# Side-chain variation in a minibinder against MoaE

The target is the molybdenum cofactor biosynthesis protein MoaE from Actinomycetes.

Target sequence: MSEGAKPAQDERDPHLGGVEERVRHASVSGEPIAVAEMVRLVEDRRCGALVTFDGLVRDHDEGRGVERLAYEAHPSAGDVMREVVRTIGERYPDVLVAASHRHGALEVGDSALVAAVAAPHRARAFEACADLVDEVKARVPIWKDQYFSDGSHEWVAAIG

Starting binder sequence: SGRRTVKFLFIDGQIVRVVIEEDRVAVDVMKGAAEAFSDAGLDAASERLLAELGLDVTPVKKEVAKKSVRLHFRRNASSRNQ

A model of the two together, with the target as the first chain:
Amino acid sequence: MSEGAKPAQDERDPHLGGVEERVRHASVSGEPIAVAEMVRLVEDRRCGALVTFDGLVRDHDEGRGVERLAYEAHPSAGDVMREVVRTIGERYPDVLVAASHRHGALEVGDSALVAAVAAPHRARAFEACADLVDEVKARVPIWKDQYFSDGSHEWVAAIG
Amino acid sequence: SGRRTVKFLFIDGQIVRVVIEEDRVAVDVMKGAAEAFSDAGLDAASERLLAELGLDVTPVKKEVAKKSVRLHFRRNASSRNQ
């Protein structure tokens, strides 16, 4: 047990397949996305835990009212998203994973990023979901512009 | 706001987003990609890229956010018609 990244686990936990089978979805979509779709893609009777992330557009950011938001994606964003999600599947061989990021114009309450992770036990599901969200935000070439109700917009007024 | 143009380009193999508006330009780099540059290196490469696009700009600020780095420039008025 020299690998510090993987906790000792009962080897009788169910095998969930190779990474190709465990990555249930990875996309960058111009159409509305919903966490419920990701949940359905990772639900499995072998998994007793399911963790989700729903990145919603809020009505304010840093104390300012947000009117609308747009995400612009590089043409390679879908491929990079698949690579990122695959990296998570490789890092966590005991999870099922699905994620989708929205691009285009969004309104308050829309989902910008949705993810779901299922695992036999909850600790791994939480860990993998947090790591997945962090990696997507760090690596997928998607940028956002926010338009505030005070008439400014993020890239012009963004300090902090 | 006026007309807005977005170009996806490369600086040293890293994808950048260049947002061009009437009076301003931004260069956006993902946080992970920005780690490949020194602070001064990204600034200089961005200014060279914008010059190669025919944009005459003055640096305004660099914003380092959780997910990205944004370089802000003002377009010099005389150059917008060139």

All structures and binding outcomes here are computed predictions, and none has been checked by experiment.

## The binder's sheet against target Trp143 and Pro141

The first round makes the change Asp28Glu in the binder's third strand, where the aspartate lies against target Trp143. The variant scores below the starting design and is set aside. The model cannot place it on the target with confidence, so its contacts are unknown. Since the charge is conserved, the extra methylene may simply fit poorly beside the indole ring.

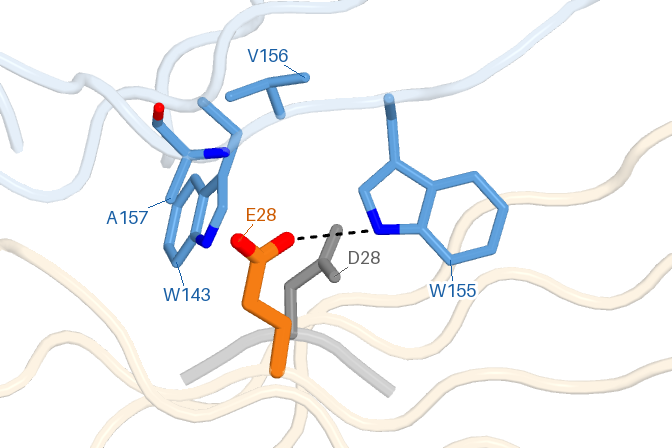
Asp28Glu beside target Trp143 and Trp155, with the old side chain in gray, the new one in orange and target residues in blue. These views use one predicted model apiece and draw its polar contacts as dashes; the text goes by what most predictions agree on, which may be fewer bonds.

Round two tests Ile15Leu in the second strand, at a residue resting against target His74 and Pro141. Predicted binding is reduced, and isoleucine stays. No reliable complex emerges, but because the two side chains are isomers, the result suggests that shape matters here beyond hydrophobicity alone.

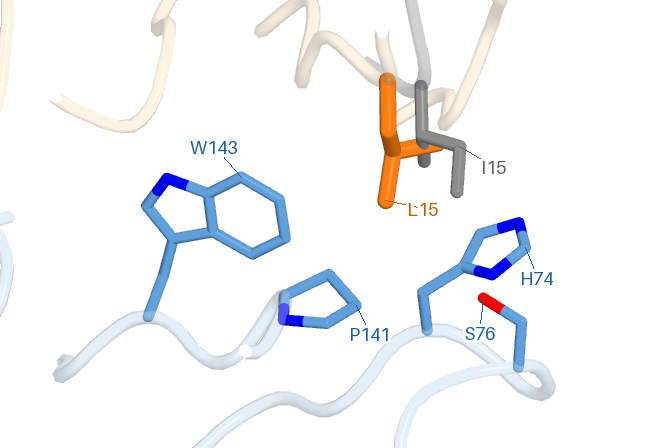
Ile15Leu with target His74, Ser76, Pro141 and Trp143.

In round three, Val29Phe enlarges a third-strand residue that only grazes target Trp143. Predicted binding is essentially unchanged, and the change is not kept. Phenylalanine is just as marginal a contact, although binder Met30 now reaches target Arg139. Side chains alternate sides along a strand, so position 29 probably points away from the face its neighbors present to the target.

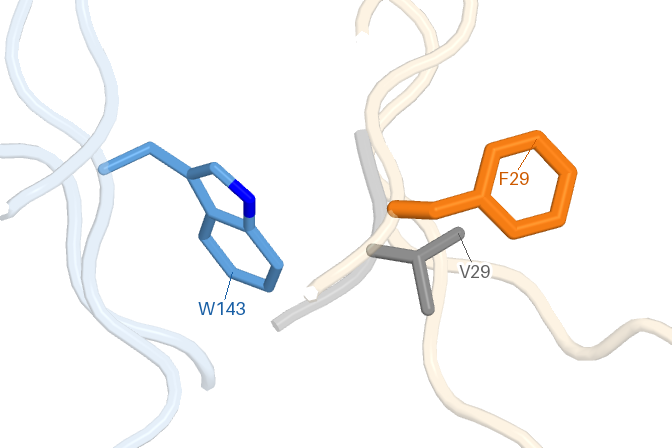
Val29Phe near target Trp143.

## Around target Lys137 and Ala138

Round four introduces Glu63Ile in the fourth strand, where the glutamate has no lasting contact with the target. The variant scores level with the starting design, which remains the best design so far. Isoleucine finds no partner either, which would explain why losing the charge matters little.

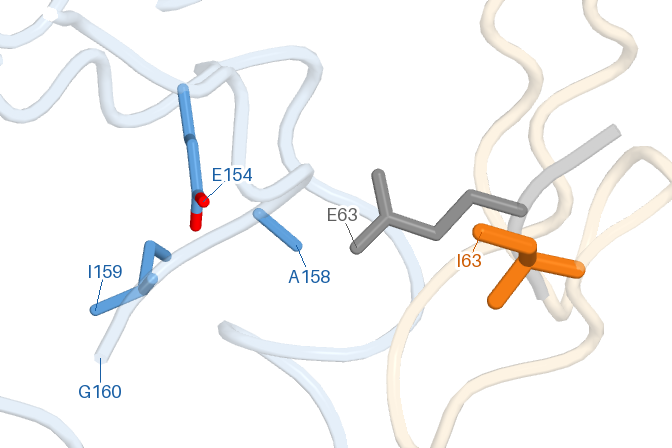
Glu63Ile with target Glu154, Ala158, Ile159 and Gly160.

Round five combines Gly32Arg/Glu63Arg. Binder Gly32, in the first helix, brushes target Ala138, while binder Glu63 lies outside the interface. The pair comes out behind in the prediction and is dropped. Its binding geometry is uncertain. An arginine might crowd the target helix where glycine allows a close approach, but neither change is tested alone.

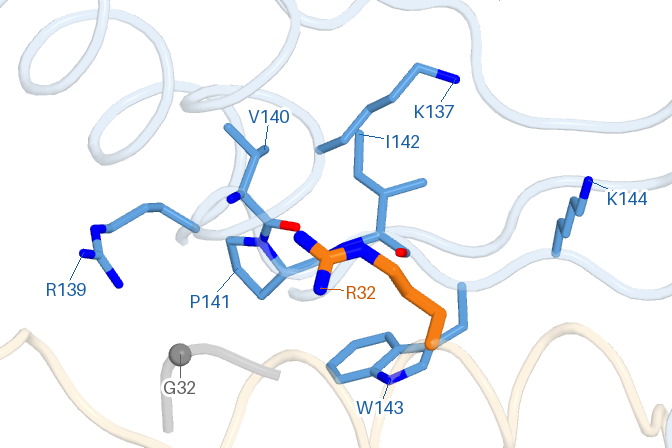
Gly32Arg, with the variant laid onto the earlier design's pose, among target Lys137, Arg139, Val140 and Pro141.

In round six, Lys67Asn replaces a binder loop lysine that sits against target Lys137, bringing two positive charges together. The change is predicted to boost binding greatly, and the variant becomes the best design so far. Asn67 makes only glancing contact with target Lys137 and Ile159, so the gain probably comes from relief of charge repulsion.

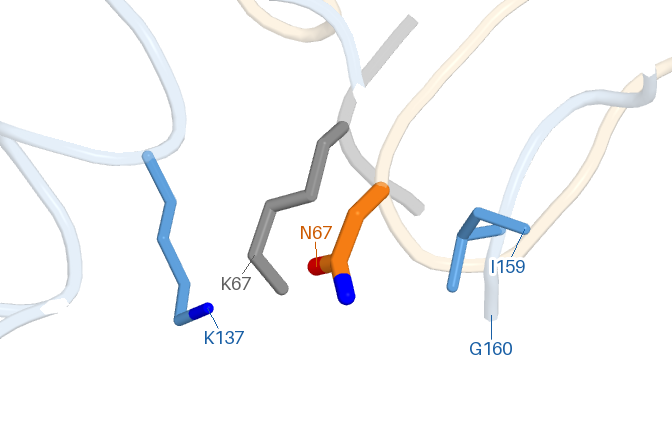
Lys67Asn with target Lys137, Ile159 and Gly160.

## The surface formed by target Glu72, His74 and Trp143

Round seven adds Asp28Phe/Arg70Ala to the Asn67 design. Binder Asp28 meets target Trp143, and Arg70, in the binder's fifth strand, only skims target Ala158 in this complex. By the model, the variant is less likely to bind, and it is discarded. Phe28 still lies against the tryptophan, while Ala70 has no persistent contact. An aromatic pairing might look attractive, but it brings no net benefit here, and the loss cannot be assigned to either change.

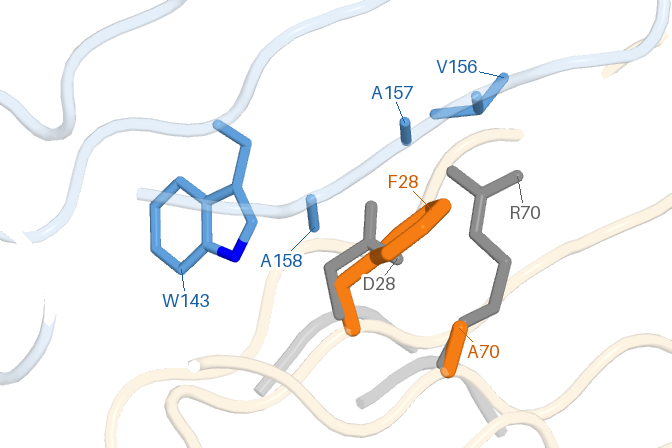
Asp28Phe/Arg70Ala with target Trp143, Val156, Ala157 and Ala158.

Round eight makes Arg17Ile in the second strand. The arginine forms salt bridges with target Glu72 and Asp145 and leans on Trp143. This variant scores far below the best design so far, so arginine is retained. The model finds no dependable placement for it. Isoleucine can neither reach as far nor pair with the two carboxylates, and losing those interactions is the likely cause.

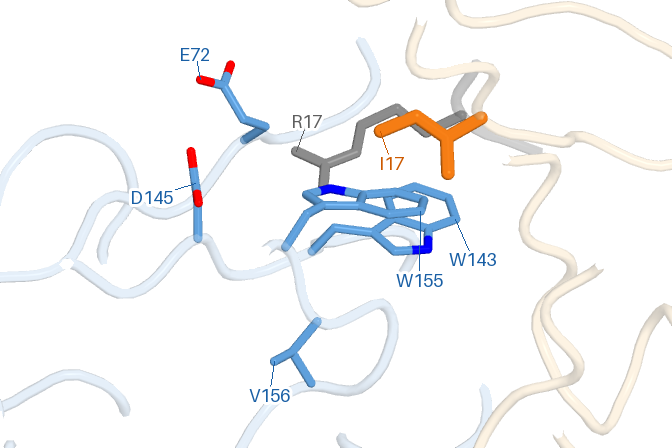
Arg17Ile facing target Glu72, Trp143 and Asp145.

Val6Ile/Glu63Gln follows in round nine. Binder Val6, in the first strand, touches target Glu72, whereas binder Glu63 has no stable partner. Predicted binding is reduced, and neither change is carried forward. Ile6 keeps the same contact and Gln63 gains none, so the contacts do not explain the result.

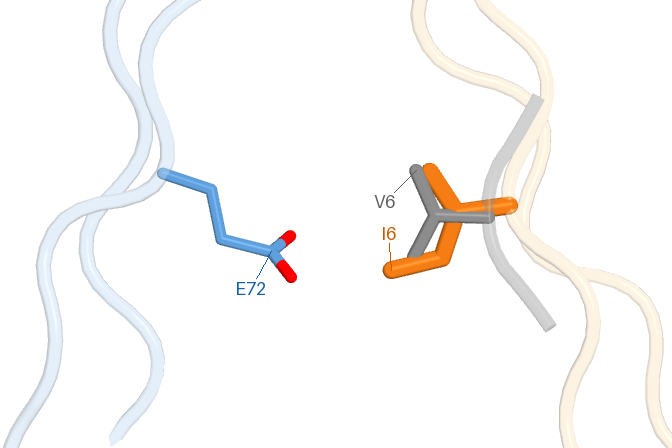
Val6Ile beside target Glu72.

Round ten alters adjacent second-strand residues with Ile15Met/Val16Ser. The isoleucine spans target His74 and Pro141, and the valine lightly touches target Trp143. The variant comes out behind the best design so far and is not kept. Met15 holds His74 but loses Pro141, Ser16 remains peripheral, and the backbone hydrogen bond between binder Gly32 and target Ala138 disappears. A flexible methionine may seat this edge less well, or serine may weaken the strand.

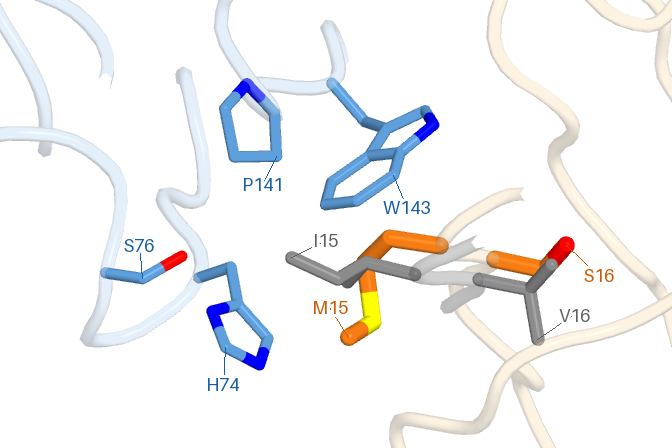
Ile15Met/Val16Ser with target His74, Pro141 and Trp143.

## Beside the target's C-terminal loop

In round eleven, Ser68Glu lengthens a fifth-strand residue that just reaches target Ala158. Predicted binding is about the same, and serine stays. Glu68 forms a hydrogen bond with target Trp143 and rests against Ala157. The cost of ordering and partly desolvating a glutamate may offset these added contacts.

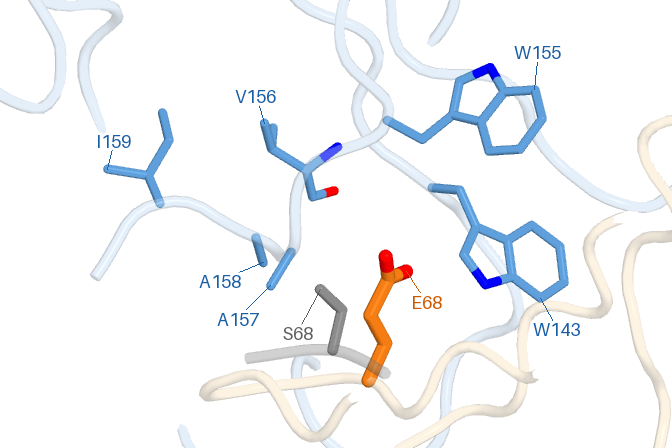
Ser68Glu with target Trp143, Ala157 and Ala158.

Round twelve tests Asn67Asp, where the asparagine has faint contacts with target Lys137 and Ile159. The two designs come out even in the prediction, and Asn67 is retained. Aspartate only grazes the lysine and forms no salt bridge. This supports the inference that removing the binder's lysine matters more than supplying an opposite charge.

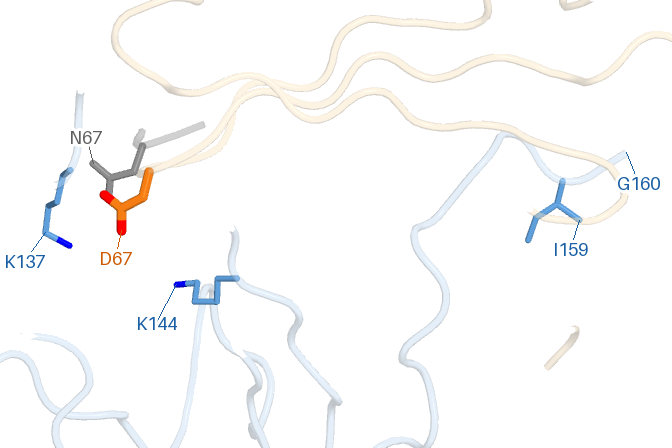
Asn67Asp with target Lys137, Lys144 and Ile159.

## The binder's strands over target His74 and Trp143

Round thirteen adds a hydroxyl through Phe8Tyr. In the best design so far, this first-strand ring nestles among target Glu72, His74, Pro75 and Trp143. The change is predicted to diminish binding and is dropped. Tyr8 gains a hydrogen bond to target Glu72, and binder Asn67 gains one to the backbone of target Ile159. However, the ring loses target Pro75, and binder Val6 loses target Glu72. Accommodating the hydroxyl seems to cost more in packing than the new bonds return.

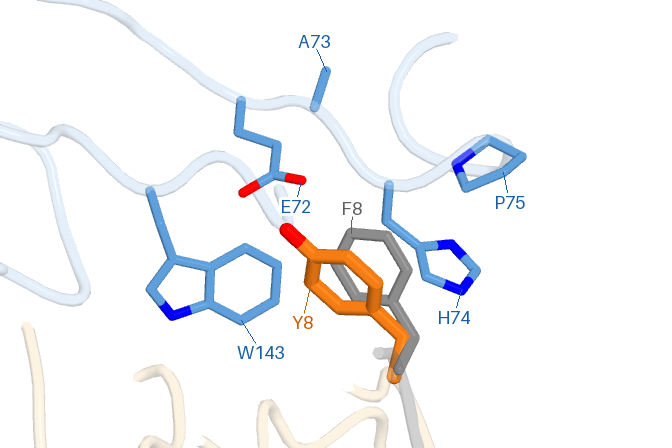
Phe8Tyr among target Glu72, His74, Pro75 and Trp143.

In round fourteen, Asp28Val puts a branched hydrophobic residue in place of the aspartate against target Trp143. The model rates this variant much less likely to bind, and aspartate stays. No trustworthy complex is obtained. With glutamate also behind, as is phenylalanine in a paired change, neither negative charge nor hydrophobicity appears sufficient; the site may prefer aspartate's short, polar form.

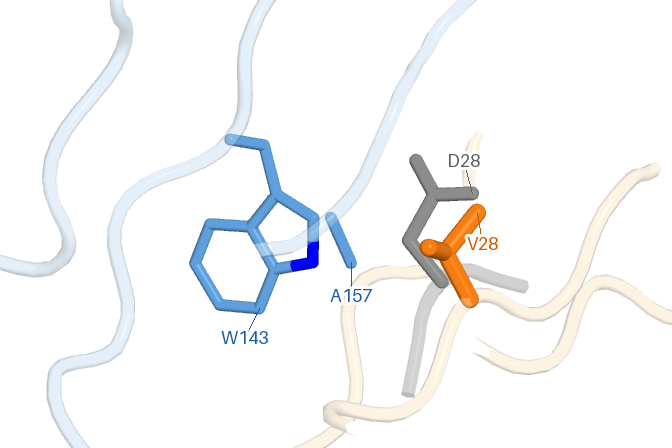
Asp28Val beside target Trp143 and Ala157.

Round fifteen pairs Leu9Tyr/Ile15Pro. Binder Leu9, in the first strand, has no sustained target contact, while binder Ile15 lies against target His74 and Pro141. Predicted binding is greatly improved over the best design so far, and both changes are kept. Pro15 preserves both of isoleucine's contacts, and Tyr9 forms a hydrogen bond through its backbone to target His74. Elsewhere, binder Phe10 settles against target His74 and Ser76, and binder Arg4 regains the salt bridge to target Glu72 seen in the starting design. Because the gains involve backbone and unchanged residues, the pair may reposition the first two strands, although neither change can be credited alone.

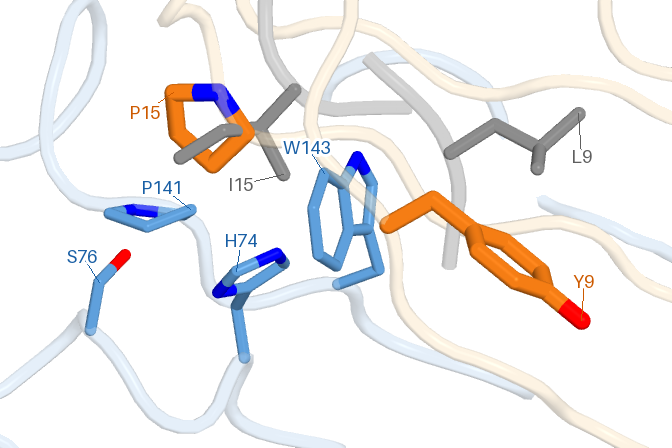
Leu9Tyr/Ile15Pro with target His74, Ser76, Pro141 and Trp143.

## The interface as a whole

The best design overall carries Leu9Tyr/Ile15Pro/Lys67Asn. It scores far above the starting design, and its interface is predicted with confidence.

Final binder sequence: SGRRTVKFYFIDGQPVRVVIEEDRVAVDVMKGAAEAFSDAGLDAASERLLAELGLDVTPVKKEVAKNSVRLHFRRNASSRNQ

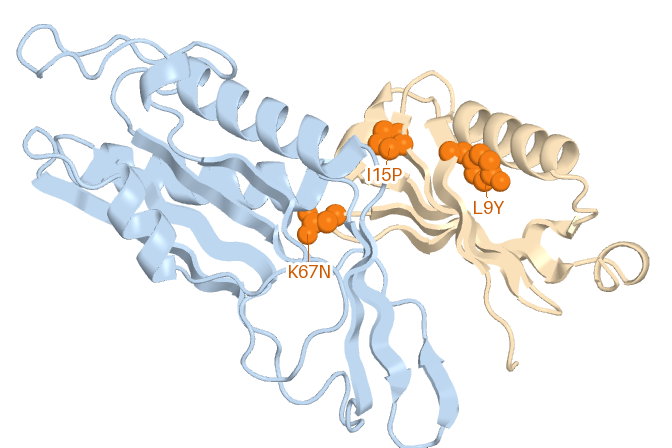
The whole final complex, with the target in pale blue, the binder in pale orange and the side chains that differ from the start as orange spheres.

The predictions favor a binder sheet that covers target Trp143 and complements the acidic residues beside it. Binder Phe8, Arg17, Asp28 and Met30 surround that tryptophan, while Arg4 and Arg17 each pair with target Glu72 and Asp145. Among the variants tried, the preferred side chains are a long cation at binder position 17, an aromatic ring without a hydroxyl at 8, and a short aspartate at 28. Binder Val19, Glu21, Arg24, Ala26 and Arg70 cover target Trp155, though their individual contributions are untested.

At the edges, the model favors a compact residue at binder position 15 that touches both target His74 and Pro141, with the best result coming from proline together with Tyr9. Near target Lys137, binder position 67 does about equally well as asparagine or aspartate and much worse as lysine. The backbones of binder Lys31 and Gly32 form hydrogen bonds with target Ala138, so position 32 is probably best kept small.

The predictions argue against placing a positive charge beside target Lys137, removing the arginine at binder position 17, or trading close packing for an extra hydrogen bond. Single changes at binder positions 29, 63 and 68 bring no predicted gain.